The starting design is a 64-residue minibinder whose three helices lie against a rhodanese-like domain-containing protein from the Terrabacteria group. All structures and outcomes here are computed, so they are predictions of binding rather than measurements.

Target: MLASYEEVKATVEQQANASAVLIDSRSHDRYAGKVEPIDRIAGHIPGAVNYFWKEGLTDGTFKDSDMQRERFAAMNIDQPVIVYCGSGITATPNYIALKQAGYQHVKLYAGSYSDWISYPDNSVE

Starting design: QSEWREAIYEFPKLLKTVARTDKNPERRKKLREARRAADRLLRAAESGKPTQKELAEFFEKFDI

Co-folded model of the target and the binder:
């Protein structure tokens, strides 16, 4: 269920060879570094792709499994996935959505972006 | 829908873990507040159902 900081760090260091996909669950503008109302450093964890958590819902209701699978269709269903957000809370809807879509290896990086940027040697994109 | 209901039972556990691992003391305080709000949502689910709308409003409030 949970990914450690060490798992995420290893994934970032593997880059194109990484088996796991990092998903940034924050808004596009936070992911792109255009706005950062909360954390000190704007950007995202290197190599992460963006799936805004609200896009997993329609009118406050989770999309069904077929809609979630279509949303995540660019990723192989057997691929390990690590979801994060700013502080871990809003990664939870994507965790649920990925399980709805049939992904078997989904983990949540609880520390999320706030933890990543707390290490002075970590870069952002 | 069963994955959604299963995740509702895991949600307080995830929030407790999230609150424990955040290194910023002020954010940990906000995360503990979010955990207490989530416990109220879970109790409502046991006596009936919180709507998915109530859960979405929770996530918007604590989108940190």
């Amino acid at each position: 269920m949970l990914a450690s900081y060490e798992e995420v760090k290893a994934t970032v260091e593997q880059q194109a060879n990484a088996s796991a996909v990092l998903i940034d669950s924050r808004s596009h503008d936070r992911y792109a570094g255009k706005v950062e109302p909360i954390d000190r450093i704007a950007g995202h964890i290197p190599g992460a792709v963006n799936y805004f958590w609200k896009e997993g819902l329609t009118d406050g209701t989770f999309k069904d499994s077929d809609m979630q699978r279509e949303r995540f269709a660019a990723m192989n269903i057997d691929q390990p996935v690590i979801v994060y957000c700013g502080s871990g809370i809003t990664a939870t809807p994507n965790y649920i959505a990925l399980k709805q879509a049939g992904y078997q290896h989904v983990k949540l990086y609880a520390g999320s972006y706030s933890d990543w940027i707390s290490y002075p040697d970590n870069s952002v994109e | 829908q069963s994955e959604w209901r299963e995740a509702i039972y895991e949600f307080p556990k995830l929030l407790k873990t999230v609150a424990r691992t955040d290194k910023n003391p002020e954010r940990r305080k906000k995360l503990r507040e979010a955990r207490r709000a989530a416990d109220r949502l879970l109790r409502a689910a046991e006596s009936g159902k919180p709507t998915q709308k109530e859960l979405a409003e929770f996530f918007e409030k604590f989108d940190i």

Helix 1 runs along the target's Ile96, Thr92 and Ile89. Helix 2 pairs Arg27 with target Asp39, while helix 3 sets Phe59 among target Trp53, Ile89, Thr90, Thr92 and Pro93. Each round alters the template, meaning the best design so far, and is compared with it.

## Round 1: positions 27 and 52

What happens with p.Arg27Phe in helix 2 and p.Gln52Glu in helix 3?

The variant ranks worse and cannot be placed reliably. Phenylalanine cannot keep Arg27's salt bridge to target Asp39, and glutamate adds charge where Gln52 meets target Thr61 and Phe62. Either could matter in this template.

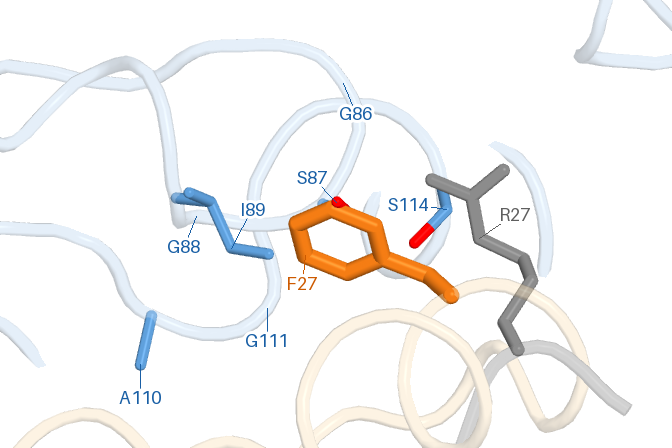
The p.Arg27Phe variant is laid onto the earlier pose near target Gly86, Ser87 and Ser114, with the old side chain gray, the new orange and target residues blue. Each close-up shows one of several predicted models, with close polar atoms joined by dashes; the discussion ignores those that don't recur across predictions.

## Round 2: positions 14 and 59

How do p.Leu14Glu and p.Phe59Arg fare?

They score below the template, with no dependable placement. Leu14 only grazes the target, but Phe59 occupies a largely nonpolar patch around target Trp53 and Pro93, where a charge is probably unwelcome.

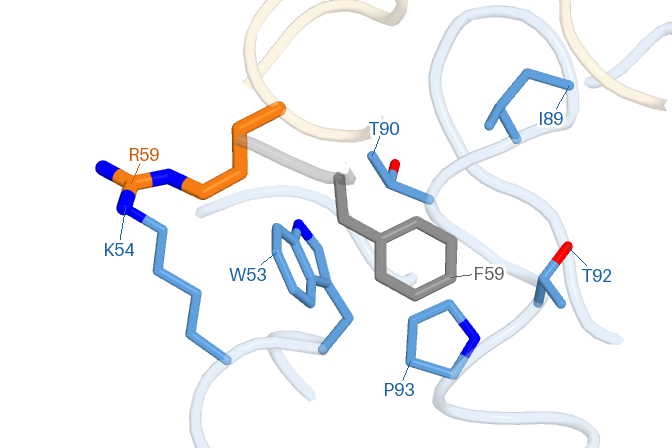
Here p.Phe59Arg is shown with target Trp53, Ile89 and Pro93.

## Round 3: positions 3, 11 and 27

What follows from p.Glu3Arg, p.Phe11Ile and p.Arg27Phe?

The set is predicted to be damaging, and its position is uncertain. It removes the ring resting on target Thr92 and the arginine paired with target Asp39, and reverses a charge near target Lys99. Their effects cannot be separated.

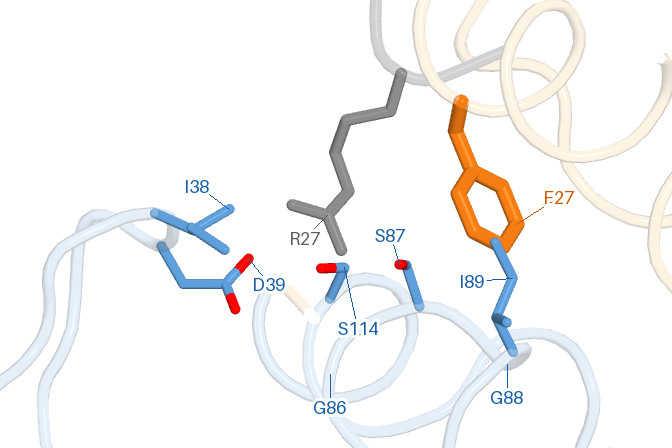
This view shows p.Arg27Phe with target Ile38, Asp39 and Ser87.

## Round 4: positions 22, 56 and 58

Where do p.Asp22Glu, p.Ala56Lys and p.Phe58Ile leave the design?

It ranks worse, without a trustworthy pose. Lengthening loop residue Asp22 may disturb its hydrogen bond to target Ser114. Ala56 and Phe58 make only slight contact, so their part is unclear.

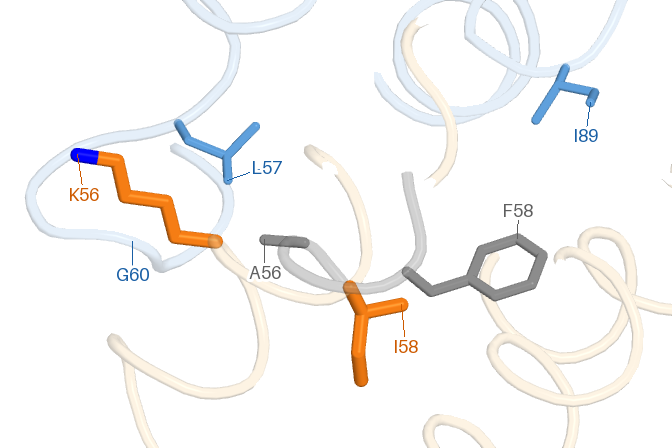
Both p.Ala56Lys and p.Phe58Ile appear with target Leu57, Gly60 and Ile89.

## Round 5: positions 4, 11 and 26

What is the effect of p.Trp4Met, p.Phe11Ile and p.Glu26Lys?

The variant scores above the starting design and becomes the template. Met4 gives up tryptophan's contacts with target Phe62 and Ile96, while Ile11 meets target Ile96 instead of Thr92. Position 26 has no lasting contact before or after, and Phe59 leaves target Ile89. These changes do not readily explain the gain.

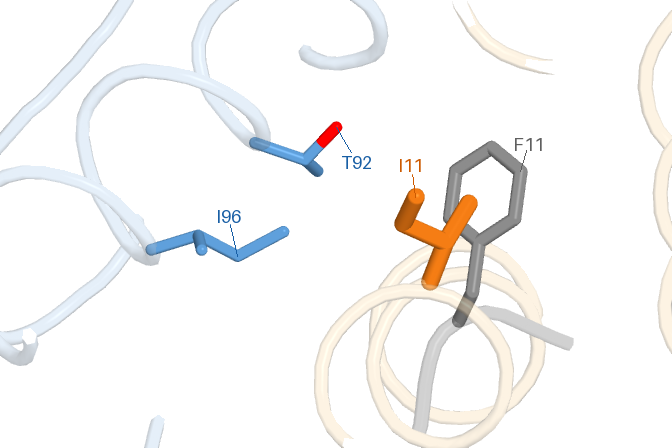
Target Thr92 and Ile96 are drawn with p.Phe11Ile.

## Round 6: positions 34 and 59

How does the design respond to p.Ala34Leu and p.Phe59Ala?

It ranks far worse and has no reliable placement. Alanine probably leaves a gap where Phe59 lay against target Trp53, Thr90 and Pro93, though added bulk in helix 2 near target Ile89 may contribute.

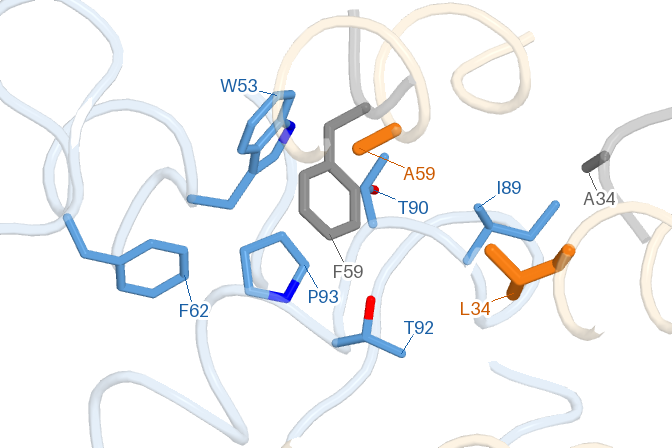
Here p.Phe59Ala and p.Ala34Leu are shown with target Trp53, Ile89 and Pro93.

## Round 7: positions 22, 31 and 59

What about p.Asp22Ala, p.Leu31Tyr and p.Phe59Thr?

These score far below the template, leaving the pose unresolved. Alanine cannot keep Asp22's hydrogen bond to target Ser114, tyrosine is bulkier than the leucine touching target Ile89, and threonine is probably too short and polar for Phe59's site.

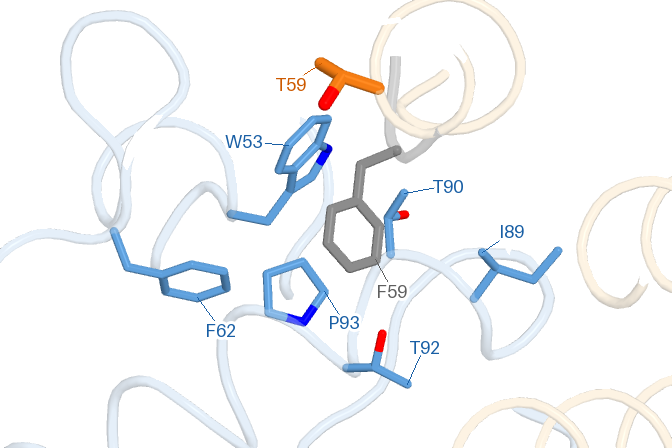
The p.Phe59Thr variant is laid onto the earlier pose beside target Trp53, Thr90 and Pro93.

## Round 8: positions 22 and 63

What do the loop substitutions p.Asp22Asn and p.Asp63Glu do?

They are predicted to be advantageous and enter the template. Asn22 trades a hydrogen bond to target Ser114 for bonds to the backbone of target Ser87 and Ala110, plausibly because its amide can donate hydrogen bonds as aspartate cannot. Glu63 keeps the bond to target Trp53 and still touches target Thr90, though without bonding to it. Helix 1 also gains contacts, including Val18 with target Leu108.

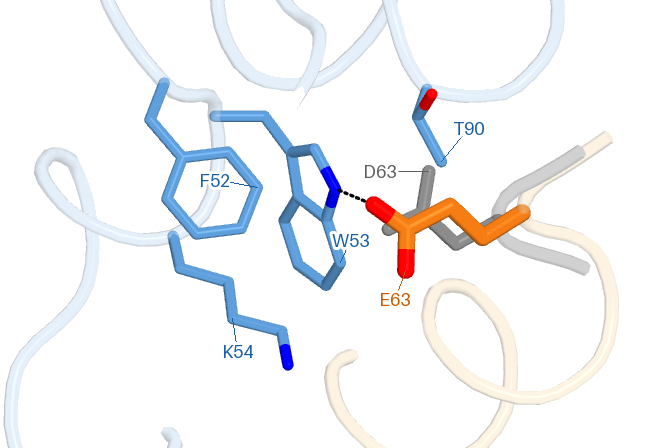
This view shows p.Asp63Glu with target Trp53, Lys54 and Thr90.

## Round 9: positions 56 and 59

How do p.Ala56Ile and p.Phe59Leu compare with the template?

The pair ranks far better, and both are carried forward. Where alanine hardly reached the target, Ile56 nestles against its Leu57, Thr61 and Phe62. Leu59 retains target Trp53 and Pro93 but releases Ile89 and Thr90. Filling the space at 56 while keeping 59 hydrophobic is a likely explanation, although neither substitution is tested alone.

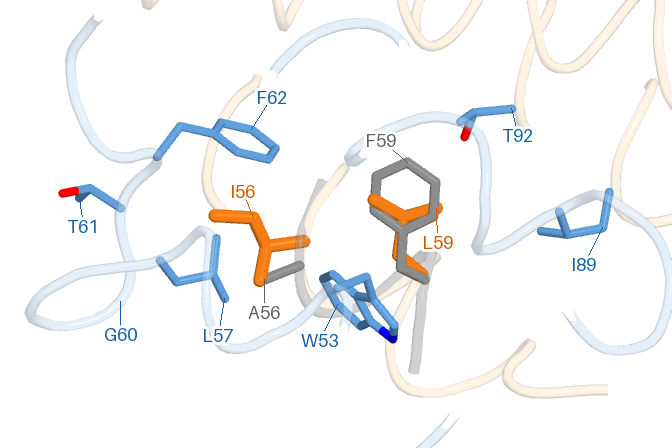
Both p.Phe59Leu and p.Ala56Ile appear with target Trp53, Leu57, Thr61 and Phe62.

## Round 10: positions 18 and 24

What comes of p.Val18Asn and p.Asn24Ser?

The result scores far below the template, and the binder shifts. Val18's nonpolar contact with target Gly88, Leu108 and Ala110 gives way to hydrogen bonds with the backbone of target Ser87 and Ala110. Ser24 loses asparagine's bond to target Ser114. The new bonds apparently do not repay the losses.

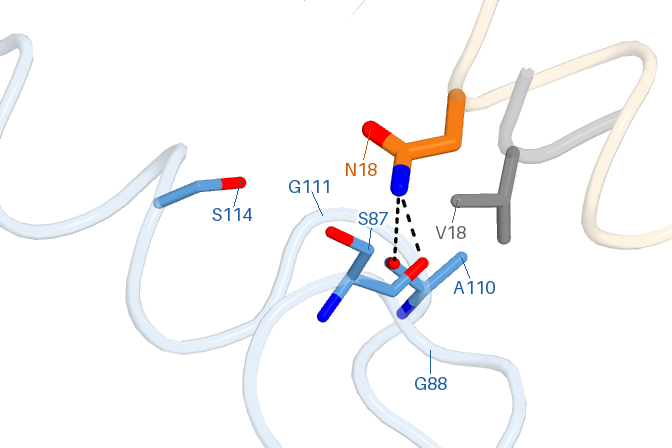
The old binder is laid onto the new pose to show p.Val18Asn near target Ser87, Gly88 and Ala110.

## Round 11: positions 59, 60 and 63

How does the prediction read for p.Leu59Ala, p.Glu60Asp and p.Glu63Gln?

It marks them as strongly damaging. Ala59 still touches target Trp53 and Pro93, but offers less surface. Gln63 loses glutamate's hydrogen bond to target Trp53 and salt bridge to target Lys54. Asp60 now pairs with that lysine, seemingly without making up the difference.

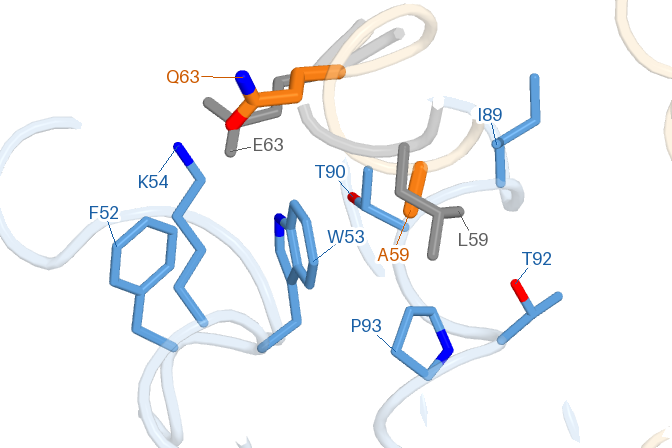
Here p.Leu59Ala and p.Glu63Gln are shown with target Trp53, Lys54 and Pro93.

## Round 12: positions 3, 15, 56 and 60

What results from p.Glu3Asp, p.Leu15Phe, p.Ile56Val and p.Glu60Leu?

The variant ranks far worse. Asp3 preserves the hydrogen bonds to target Ser65 and Gln100, but Phe15 loses target Thr92, and the shorter Val56 loses target Thr61 and Phe62. Leu60 still touches target Trp53 and Lys54, without a charge to complement the lysine. Thinner packing may account for much of the drop.

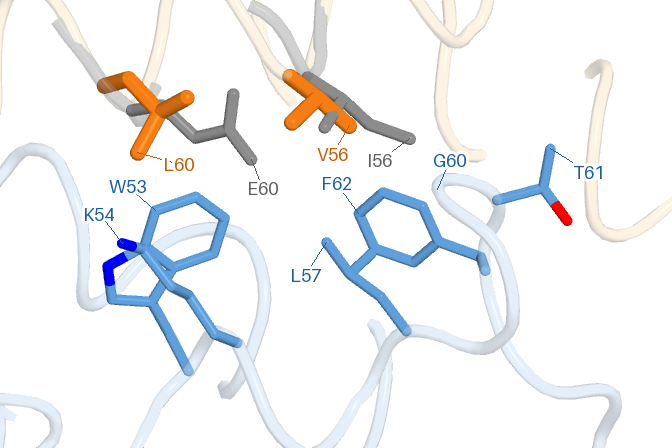
Target Trp53, Lys54, Leu57 and Phe62 are drawn with p.Ile56Val and p.Glu60Leu.

## Round 13: positions 27 and 52

How do p.Arg27Phe and p.Gln52Glu fare on the present template?

This time they score above it and are kept. Phe27 lies against target Ile38, Ser87 and Ser114, while Lys26 takes over the salt bridge to target Asp39. Glu52 keeps glutamine's contacts, including the hydrogen bond to the backbone of target Phe62. In round 1, position 26 was a glutamate and could not replace arginine's charge, which may explain the different outcome.

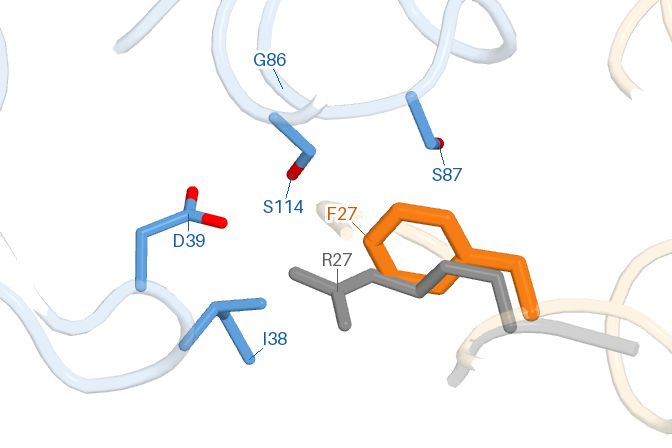
This view shows p.Arg27Phe among target Ile38, Asp39, Ser87 and Ser114.

## Round 14: positions 22, 27, 56 and 64

Where do p.Asn22Phe, p.Phe27Arg, p.Ile56Val and p.Ile64Val place the design?

They put it far below the template. Phe22 touches target Ala110, Gly111 and Asp115 but forfeits asparagine's hydrogen bonds. Arg27 regains target Asp39 at the expense of the ring's packing, and Val56 loses target Thr61. At the binder's end, Val64 touches target Ile38 but lacks Ile64's backbone bonds to target Ser87. The cost may be shared.

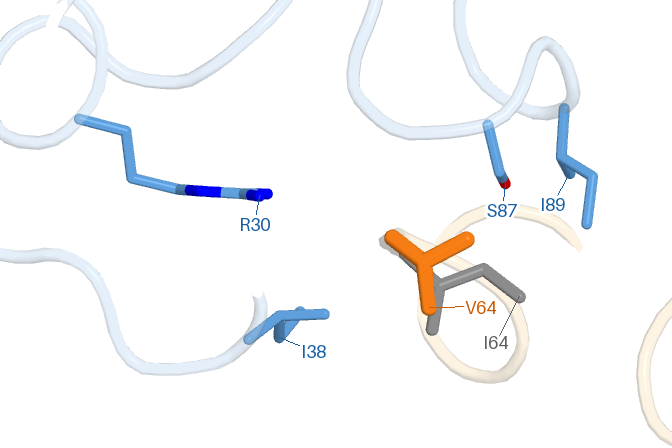
Here p.Ile64Val is shown with target Arg30, Ile38 and Ser87.

## Round 15: positions 10 and 34

What difference do p.Glu10Ile and p.Ala34Leu make?

The design ranks worse. Ile10 touches target Ile96, as glutamate did. Leu34 reaches target Ile89, but Leu31 loses that contact, suggesting that the larger side chain displaces a neighbor instead of adding support.

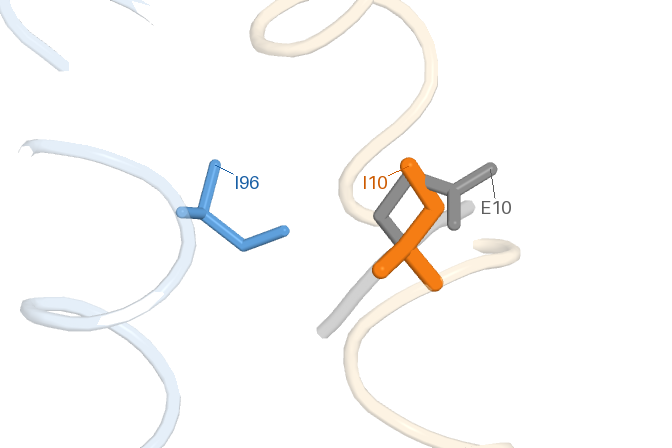
Target Ile96 is drawn with p.Glu10Ile.

## Round 16: positions 7, 10, 14 and 63

What happens with p.Ala7Asn, p.Glu10Leu, p.Leu14Asp and p.Glu63Gly?

The combination is predicted to be severely damaging, with no credible pose. Aspartate puts a charge where Leu14 now sits among target Met1, Thr92, Tyr95 and Leu108, and glycine removes Glu63's hydrogen bond to target Trp53. Both are plausible causes, though the changes beside target Phe62 and Ile96 may also count.

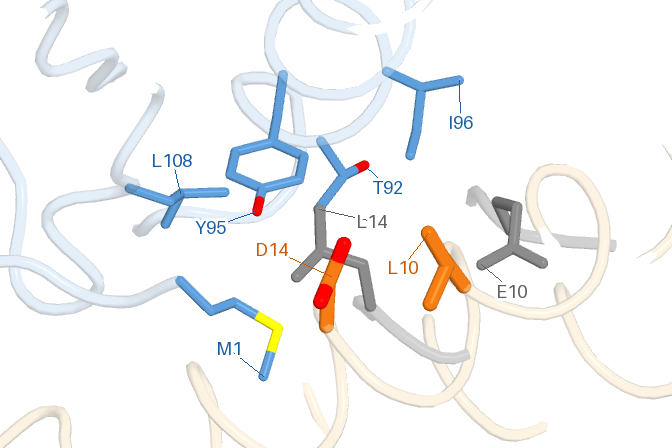
The variant is laid onto the earlier pose, showing p.Leu14Asp and p.Glu10Leu near target Met1, Tyr95 and Ile96.

## Round 17: positions 7, 8, 10 and 62

How do p.Ala7Val, p.Ile8Met, p.Glu10Gly and p.Phe62Asn turn out?

They rank better and join the template. Val7 offers a larger nonpolar group to target Phe62. Gly10 nearly lets go of target Ile96, which Leu14 now reaches, and Glu3 and Glu6 gain hydrogen bonds to target Gln100. Asn62 still touches target Ile89, and position 8 still has no lasting contact. Helix 1 may sit more snugly, but no single substitution can be credited.

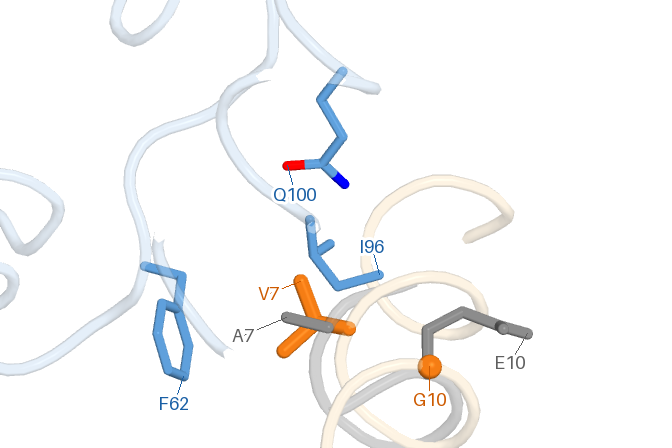
Both p.Ala7Val and p.Glu10Gly appear with target Phe62, Ile96 and Gln100.

## What this target asks of a binder

The round 17 design is the best overall, ranking far better than the start, with a confidently predicted interface. It carries the substitutions from rounds 5, 8, 9, 13 and 17.

Final design: QSEMREVMYGIPKLLKTVARTNKNPKFRKKLREARRAADRLLRAAESGKPTEKELIEFLEKNEI

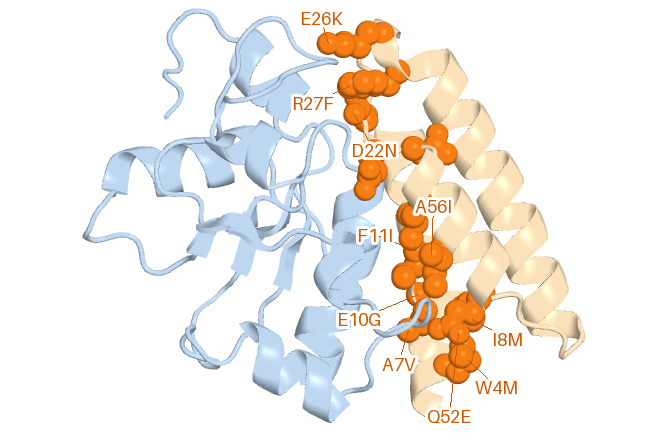
The final complex shows the target in pale blue and the binder in pale orange, with side chains that differ from the start as orange spheres.

The predictions favor an aliphatic face on helix 1, with Val7, Ile11, Leu14, Leu15 and Val18 covering target Phe62, Ile96, Thr92, Ile89 and Leu108. On helix 3, they favor Ile56 against target Leu57, Thr61 and Phe62, and Leu59 against target Trp53 and Pro93. Leu31 and Ile64 add nonpolar contact with target Ile89.

Polar groups appear most useful where they have defined partners: Asn22 with the backbone of target Ser87 and Ala110, Glu63 with target Trp53, and Glu3 and Glu6 near target Ser65 and Gln100. Phenylalanine at 27 is favored in a design where Lys26 can pair with target Asp39.

The predictions disfavor designs with small or charged residues at 59, valine at 56, acids at 14, asparagine at 18, leucine at 34 or no acid at 63. Each of these came with other substitutions, so the individual effects remain inferences.